Designing a minibinder against a putative sensory transduction regulator

The target is a putative sensory transduction regulator from Actinocorallia.

Target sequence: MAQIAMIQAYVEKLAKEMLQIDGPLAVDKDGSIPVRRGSALYYVDVVDRGENPHLVRVWSIVLRGAAGGRQLLKALNSINSRILQARAYVTDDGDVIMSTELLAETLTVDNLSYACDAIGDLADRFDDELQADFSGEKSFEEEEDEDAVTV

Starting binder sequence: MPVEFVELSDEEIRRYEDVIREQMELVKEHAERKGSAQNPYKVEETDDYYLYLVIVVRDGEGSYFFIRERKR

The predicted pose of the binder on its target:
Amino acid sequence: MAQIAMIQAYVEKLAKEMLQIDGPLAVDKDGSIPVRRGSALYYVDVVDRGENPHLVRVWSIVLRGAAGGRQLLKALNSINSRILQARAYVTDDGDVIMSTELLAETLTVDNLSYACDAIGDLADRFDDELQADFSGEKSFEEEEDEDAVTV
Amino acid sequence: MPVEFVELSDEEIRRYEDVIREQMELVKEHAERKGSAQNPYKVEETDDYYLYLVIVVRDGEGSYFFIRERKR
């Protein structure tokens, strides 16, 4: 618990550096940092594994409420076979998540920036394809996080 | 880990009482919209490290701690 607070503070310092922000970050109650990059909305948070090493996760909801089933899973498998350093999956609620994780111990502003750019690009690349096929809503068209920092 | 907790004595904390108060108020203002906000704020820089005051506000409750980040 105490170690997570320290990691969280370091991630926030790196995020402020990456986003060129001098003041406080508004964060969700669980510490997730919302970031808007163009049309994409993604989050940075610390994953408490209960043990070392701890992880920092960059993730985005690509689609909400997708009509799912086997065809969606096949589409996600196809996406996962074509991308690097990330994965896409669907939750029980039909939300499609694109996610990547980094080691907290070696995190730098450069590798955080790279991960954020990668997730943003992947989310943007695949949201139209998935919406057309599976009758979901793109999360950033319908959902607004007023505390997200725009880059 | 690039950072570590710093335990300051009561005398050392007194050095930062004004900035703790100022930062607590600022972070509480940002927290009003969403109920939560945080700010790692640099209070010292030496040849060897940066010292940060970290203010955390959740549901109107504020707390703080210090961390340092080694230079190099």
């Amino acid at each position: 618990m105490a170690q997570i607070a320290m990691i969280q503070a370091y991630v926030e310092k790196l995020a402020k550096e990456m986003l060129q922000i001098d003041g406080p970050l508004a964060v969700d109650k669980d510490g997730s940092i919302p970031v808007r990059r163009g049309s994409a909305l993604y989050y940075v948070d610390v994953v408490d594994r209960g043990e070392n090493p701890h992880l920092v996760r960059v993730w985005s909801i690509v689609l909400r409420g997708a009509a799912g089933g086997r065809q969606l899973l096949k589409a996600l498998n196809s996406i996962n076979s074509r991308i690097l350093q990330a994965r896409a999956y669907v939750t029980d609620d039909g939300d499609v998540i694109m996610s990547t994780e980094l080691l907290a111990e070696t995190l730098t502003v450069d590798n955080l920036s790279y991960a954020c750019d990668a997730i943003g690009d992947l989310a943007d690349r695949f949201d139209d394809e998935l919406q057309a096929d599976f009758s979901g809503e793109k999360s950033f068209e319908e959902e607004e996080d007023e505390d997200a920092v725009t880059v | 880990m690039p950072v570590e907790f710093v335990e300051l004595s009561d005398e050392e904390i007194r050095r930062y009482e004004d900035v703790i108060r100022e930062q607590m108020e600022l972070v509480k203002e940002h927290a009003e919209r969403k109920g939560s906000a945080q700010n790692p704020y640099k209070v010292e820089e030496t040849d060897d490290y940066y010292l940060y005051l970290v203010i955390v506000v959740r549901d109107g409750e504020g707390s703080y701690f210090f961390i340092r980040e080694r230079k190099r």

All structures and binding outcomes here are computed predictions, not laboratory measurements.

1. Problem: The starting binder is our template, meaning the best design so far. Characterise the joint effect of p.Ala37Ser, p.Asn39Phe and p.Phe65Leu on binding. Solution: Very unfavourable, by prediction. In the template's strands, Ala37 grazes the target, Asn39 hydrogen-bonds to target Lys16 and touches target Pro24, and Phe65 covers target Ala5 and Ala9. The variant cannot be placed reliably, and the blame cannot be divided among the three substitutions.

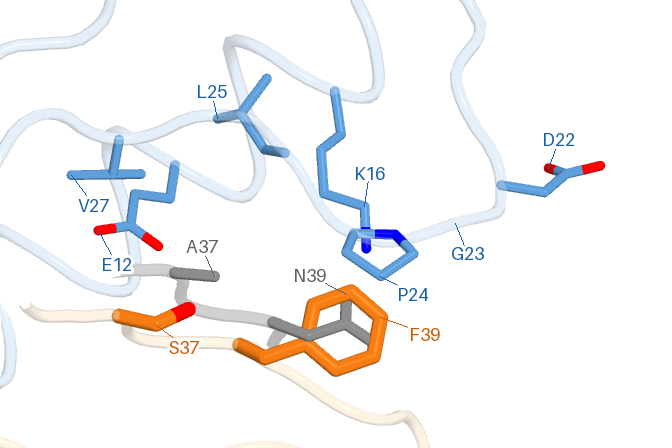
Binder p.Asn39Phe and p.Ala37Ser near target Lys16, Pro24 and Val27, with old side chains gray, new ones orange and target residues blue. Each close-up shows one of several predicted models, with close polar atoms joined by dashes; the description keeps to bonds found in a majority of the models.

2. Problem: Does the p.Val27Arg variant bind more tightly than the template? Solution: No; predicted binding is weaker. Val27, in the binder's helix, rests against target Pro24. Arginine instead forms a salt bridge with target Glu12, the binder shifts, and its Leu26 and His30 also leave Pro24. New contacts near the binder's N-terminus apparently fail to repay the lost packing around the proline ring.

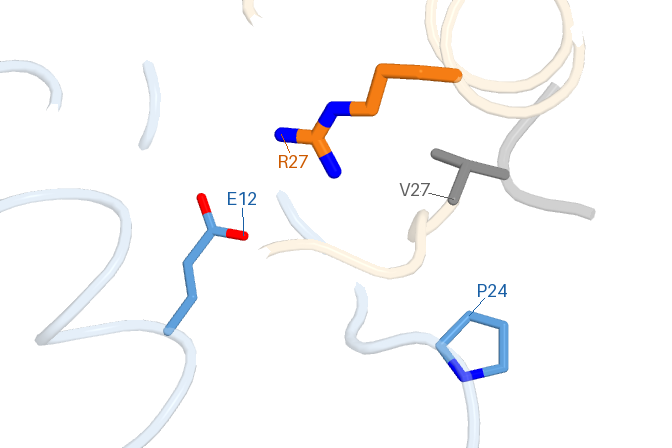
Binder p.Val27Arg with target Glu12 and Pro24.

3. Problem: Tell me whether p.Lys34Tyr, p.Asn39Leu and p.Glu69Tyr together affect binding. Solution: They seem to: predicted binding weakens greatly. The binder gives up side chains that form salt bridges (Lys34 with three target aspartates, Glu69 with target Lys13) and the amide that bonds to target Lys16. No dependable complex emerges to show which loss matters.

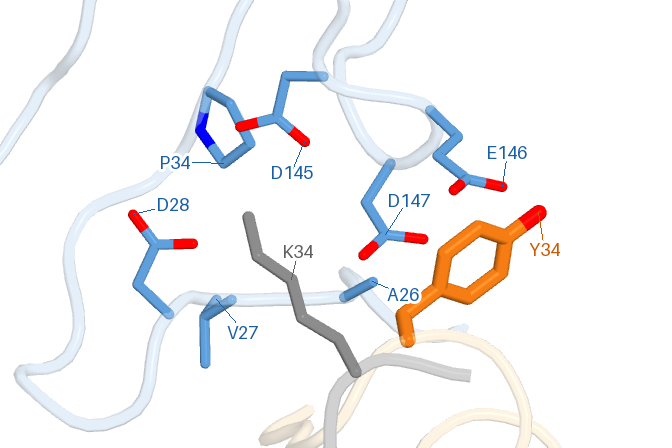
Binder p.Lys34Tyr, overlaid on the template's pose, near target Asp28, Asp145 and Asp147.

4. Problem: Tag the variant carrying only p.Asn39Phe as better, worse or a tie. Solution: Far worse, as modelled. This substitution alone leaves the binder without a credible position on the target. A phenyl ring cannot replace asparagine's hydrogen bond to target Lys16 and may be too bulky beside target Pro24. It could account for trial 1, though that does not clear the other substitutions there.

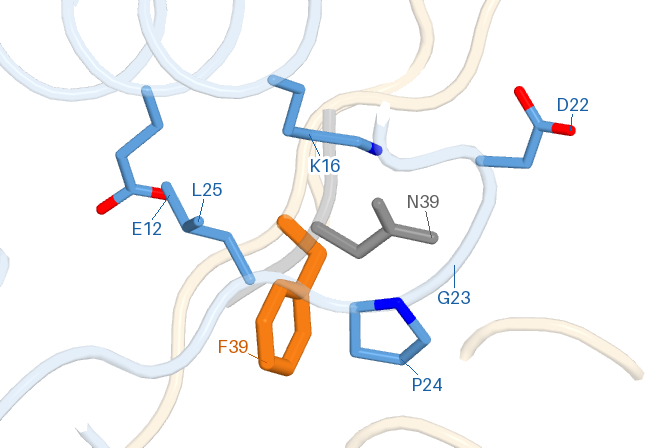
Binder p.Asn39Phe with target Lys16, Gly23 and Pro24.

5. Problem: Are p.Phe5Asp, p.Lys34Arg and p.Asn39Phe together likely to make the binder stickier? Solution: No, it is predicted to be far less sticky. Binder Phe5 normally lies against target Ala2 and Met6, a nonpolar patch that aspartate should suit poorly, while arginine preserves the charge of binder Lys34. The variant has no trustworthy placement, but p.Asn39Phe does that alone, so we learn little about its companions.

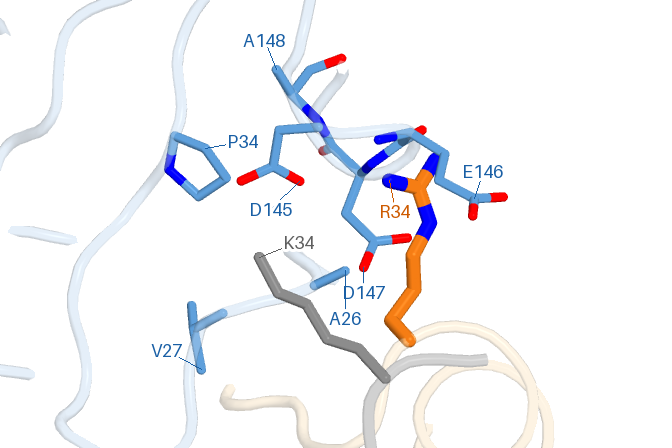
Binder p.Lys34Arg, overlaid on the template's pose, near target Asp145, Glu146 and Asp147.

6. Problem: Is the binder worse than the template after p.Ala37Met? Solution: No, it is predicted to bind about the same. Ala37, on the binder's second strand, only brushes target Leu25, Ala26 and Val27. Methionine reaches target Ala26, but other contacts disappear, including the backbone hydrogen bond between binder Gln38 and target Leu25. Gain and losses may cancel, and the template stays.

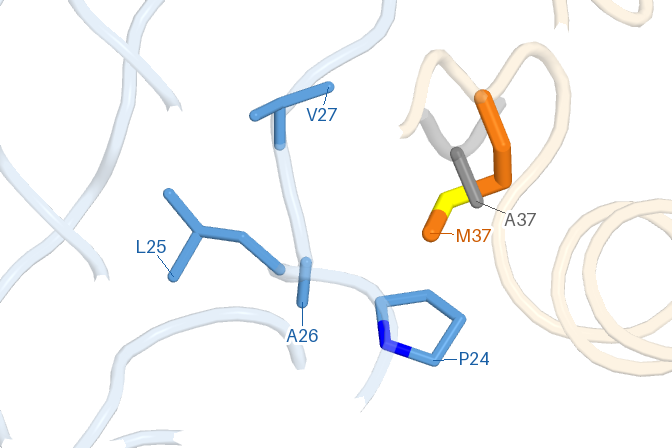
Binder p.Ala37Met with target Leu25, Ala26 and Val27.

7. Problem: Characterise the effect of p.His30Phe on binding. Solution: Favourable: predicted binding improves. His30, in the binder's helix, touches only target Pro24, whereas phenylalanine spreads across target Pro24, Leu25 and Ala26. The larger, less polar ring probably suits this nonpolar stretch of loop. Binder Lys34 also gains contact with target Ala26 and loses its salt bridge to target Asp28. The template now carries Phe30.

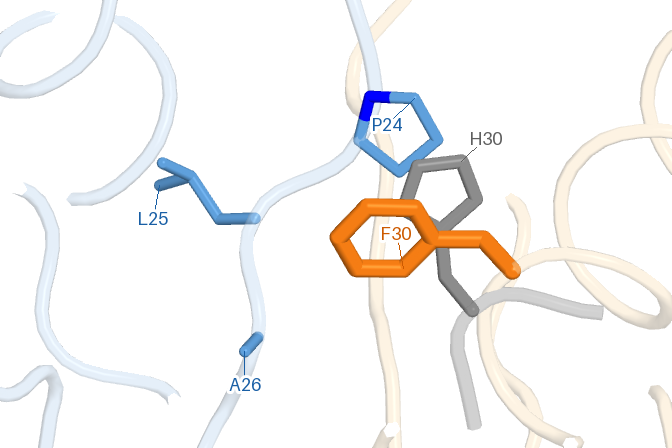
Binder p.His30Phe with target Pro24, Leu25 and Ala26.

8. Problem: Does the variant with p.Phe5Trp, p.Ala37Glu and p.Glu69Met bind more tightly than the template? Solution: No; computed binding is much weaker. The substitutions enlarge the ring beside target Ala2 and Met6, put a charge near target Leu25 and Val27, and remove the partner of target Lys13. With no reliable bound structure, any of them could be responsible.

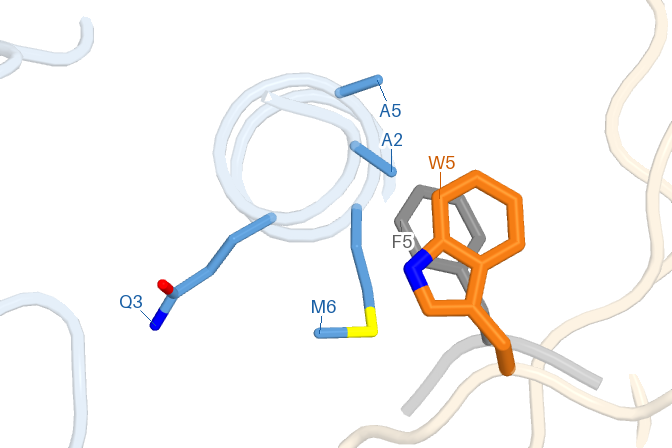
Binder p.Phe5Trp with target Ala2 and Met6.

9. Problem: Tell me whether p.Asn39Glu affects binding. Solution: It seems to: predicted binding weakens. The hydrogen bond to target Lys16 becomes a salt bridge and contact with target Pro24 survives, so the contacts alone do not explain the result. Perhaps the site fits a small neutral amide better than a longer side chain whose charge is costly to strip of water.

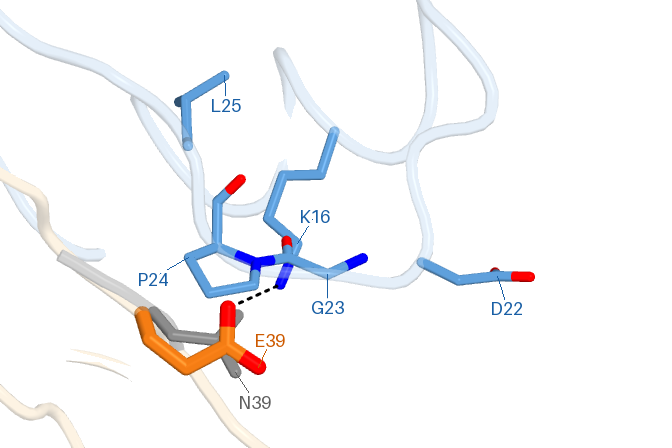
Binder p.Asn39Glu with target Lys16, Asp22 and Pro24.

10. Problem: Tag the variant carrying only p.Phe5Asp as better, worse or a tie. Solution: Far worse, by prediction. Phe5, on the binder's first strand, covers Ala2 and Met6 of a target helix, and with aspartate no convincing complex forms. A short, charged side chain probably offers too little hydrocarbon to this patch.

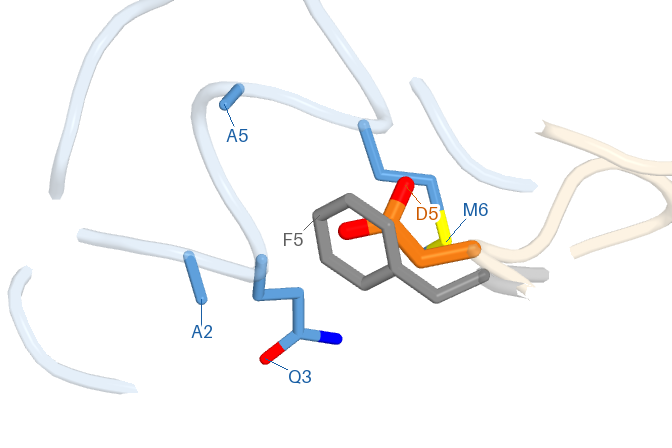
Binder p.Phe5Asp, overlaid on the template's pose, near target Ala2 and Met6.

11. Problem: Is p.Pro2Arg likely to make the binder stickier? Solution: No, expected binding is about unchanged. Pro2, in the binder's opening loop, touches target Tyr10 and Glu105. Arginine finds no lasting partner, and binder Met1 leaves target Ile7, which suggests these contacts contribute little. The template keeps proline.

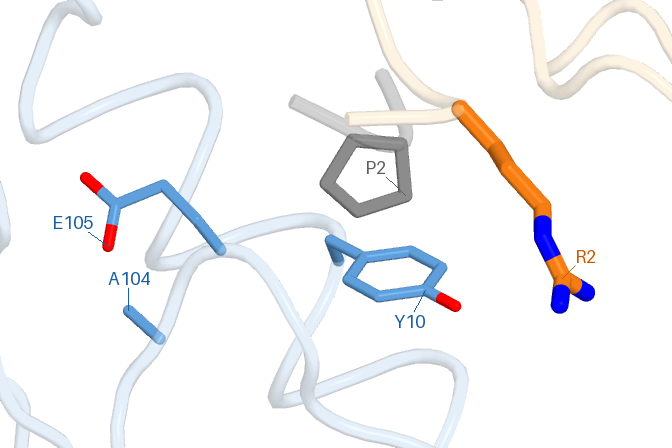
Binder p.Pro2Arg with target Tyr10 and Glu105.

12. Problem: Is the binder worse than the template after p.Glu69Tyr? Solution: Yes, it is predicted to bind far worse. Glu69, on the binder's fourth strand, touches target Tyr10 and forms a salt bridge with target Lys13. Tyrosine lies against both and hydrogen-bonds to the backbone of target Ala9 and Tyr10. These additions seem a poor exchange for the charge pair.

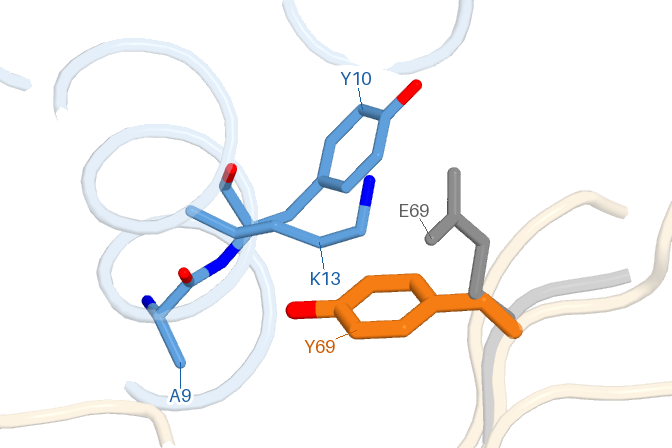
Binder p.Glu69Tyr with target Ala9, Tyr10 and Lys13.

13. Problem: Characterise the joint effect of p.Phe30His, p.Lys34Tyr and p.Asn39Asp. Solution: Unfavourable: modelled binding suffers. Binder position 30 loses target Leu25 and Ala26, position 34 keeps only target Ala26, and position 39 exchanges its hydrogen bond to target Lys16 for a salt bridge. Trials 7 and 9 cast suspicion on the histidine and the acid, but this variant isolates neither.

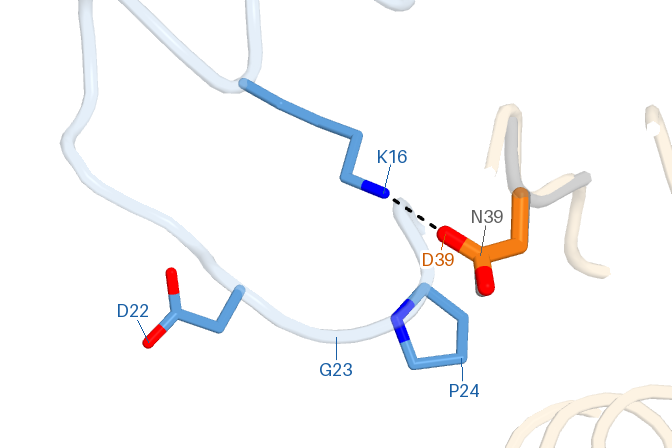
Binder p.Asn39Asp with target Lys16, Asp22 and Pro24.

14. Problem: Does the p.Phe65Met variant bind more tightly than the template? Solution: No; predicted binding is weaker. Phe65, on the binder's fourth strand, spans target Ala5 and Ala9, one helical turn apart, while methionine reaches only Ala5. Alanines leave a helix face fairly flat, and a broad ring probably covers it better than a flexible chain.

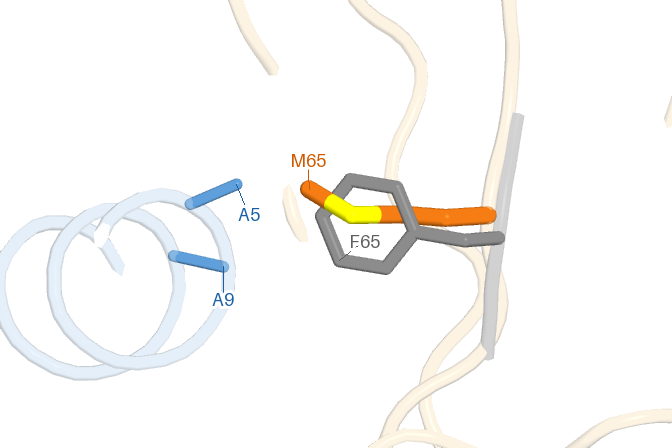
Binder p.Phe65Met with target Ala5 and Ala9.

15. Problem: Tell me whether p.Ile67Trp affects binding. Solution: It seems to: computed binding weakens sharply. Ile67, also on the binder's fourth strand, touches target Ala9, and tryptophan adds target Met6 and Tyr10. However, binder Gln38 loses its backbone bond to target Leu25, and binder Pro40 and Phe65 stop packing against target Lys16 and Ala5, respectively. The bulky ring may disturb the fit of the surrounding sheet.

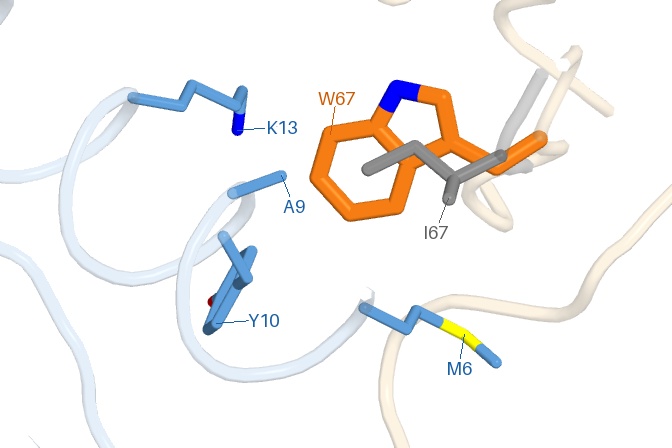
Binder p.Ile67Trp with target Met6, Ala9 and Tyr10.

16. Problem: Tag the variant carrying only p.Lys34Tyr as better, worse or a tie. Solution: Better, as predicted. Lys34, in the binder's helix, touches target Ala26, bonds to the backbone of target Glu146 and pairs with target Asp147. Tyrosine keeps only Ala26, so the contacts do not readily explain the gain. Possibly polar links to the target's acidic tail are worth little. Tyr34 joins the template.

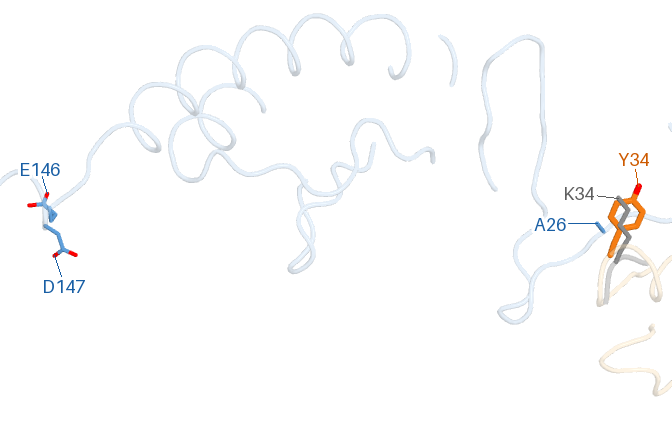
Binder p.Lys34Tyr with target Ala26, Glu146 and Asp147.

17. Problem: Is p.Ala37Ile likely to make the binder stickier? Solution: No, it is expected to be far less sticky. Like alanine, isoleucine hardly meets the target. Yet binder Val27 leaves target Pro24, binder Tyr34 leaves target Ala26, and binder Ser36 loses its backbone hydrogen bond with target Val27. Since an earlier template tolerates methionine here, branching near the backbone may matter more than size.

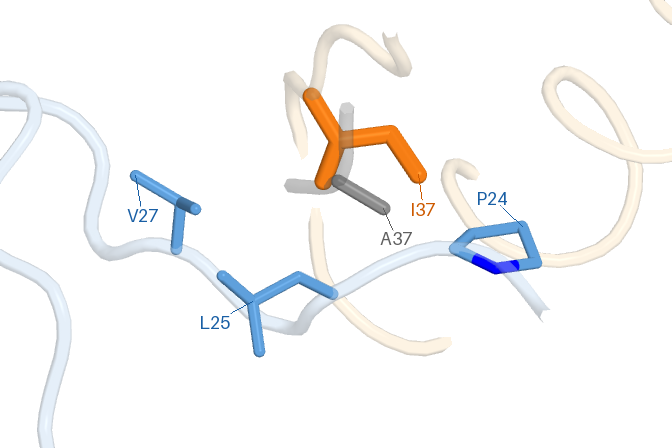
Binder p.Ala37Ile with target Pro24, Leu25 and Val27.

18. Problem: Is the binder worse than the template after p.Phe5Arg, p.Ser36Asn and p.Gln38Arg? Solution: No, it is predicted to bind better. On the binder's second strand, Arg38 turns a hydrogen bond with target Glu12 into a salt bridge and keeps the backbone bond to target Leu25. In the adjoining loop, Asn36 retains the backbone bond to target Val27 and adds packing against it. Binder Arg5 loses target Met6 but still touches target Ala2, perhaps through its long hydrocarbon stem, and binder Tyr34 leaves target Ala26. No single substitution can take the credit, and all three enter the template.

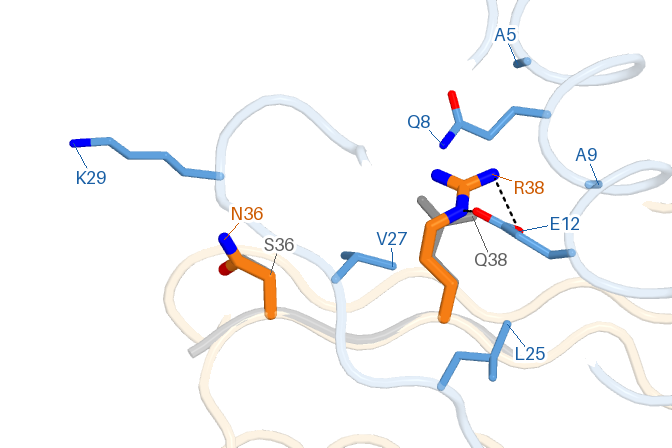
Binder p.Gln38Arg and p.Ser36Asn with target Glu12, Leu25 and Val27.

The best design overall comes from trial 18 and carries p.Phe5Arg, p.His30Phe, p.Lys34Tyr, p.Ser36Asn and p.Gln38Arg. It is predicted to bind far better than the starting binder, with a confidently modelled interface.

Final binder sequence: MPVERVELSDEEIRRYEDVIREQMELVKEFAERYGNARNPYKVEETDDYYLYLVIVVRDGEGSYFFIRERKR

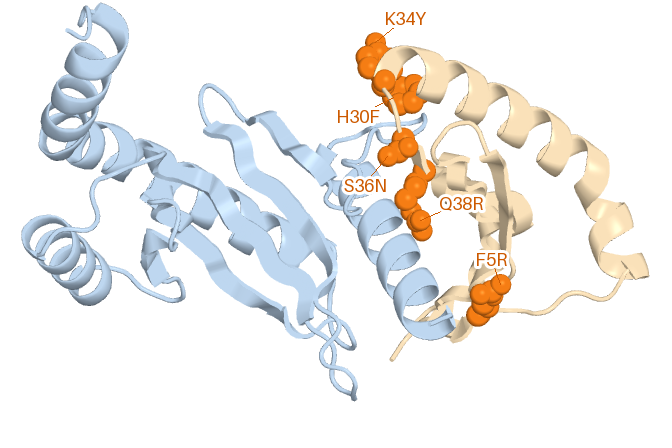
The final complex, with the target pale blue, the binder pale orange and side chains that differ from the start as orange spheres.

What, then, does this target want? Along its loop from Pro24 to Val27, the predictions favour nonpolar cover from binder Leu26, Val27 and Phe30, plus backbone hydrogen bonds from binder positions 36 and 38. They favour a small neutral amide at binder position 39, between target Lys16 and Pro24, and alanine suffices at binder position 37. Tyrosine is preferred to lysine at binder position 34, although it has no steady target contact in the final design.

Along the target's helix, the predictions favour binder Phe65 and Ile67 over the alanine-rich face, and an acid at binder position 69 opposite target Lys13. Binder Arg38, paired with target Glu12, is supported only in company with Arg5 and Asn36. Binder Val3, Pro40, Tyr52 and Val54 also touch this helix but remain untested.

On the binder, the predictions disfavour aspartate at 5, arginine at 27, isoleucine at 37, phenylalanine or glutamate at 39, methionine at 65, tryptophan at 67 and tyrosine at 69. Several of these add a salt bridge or extra packing and still weaken predicted binding, so weigh each new contact against what it displaces.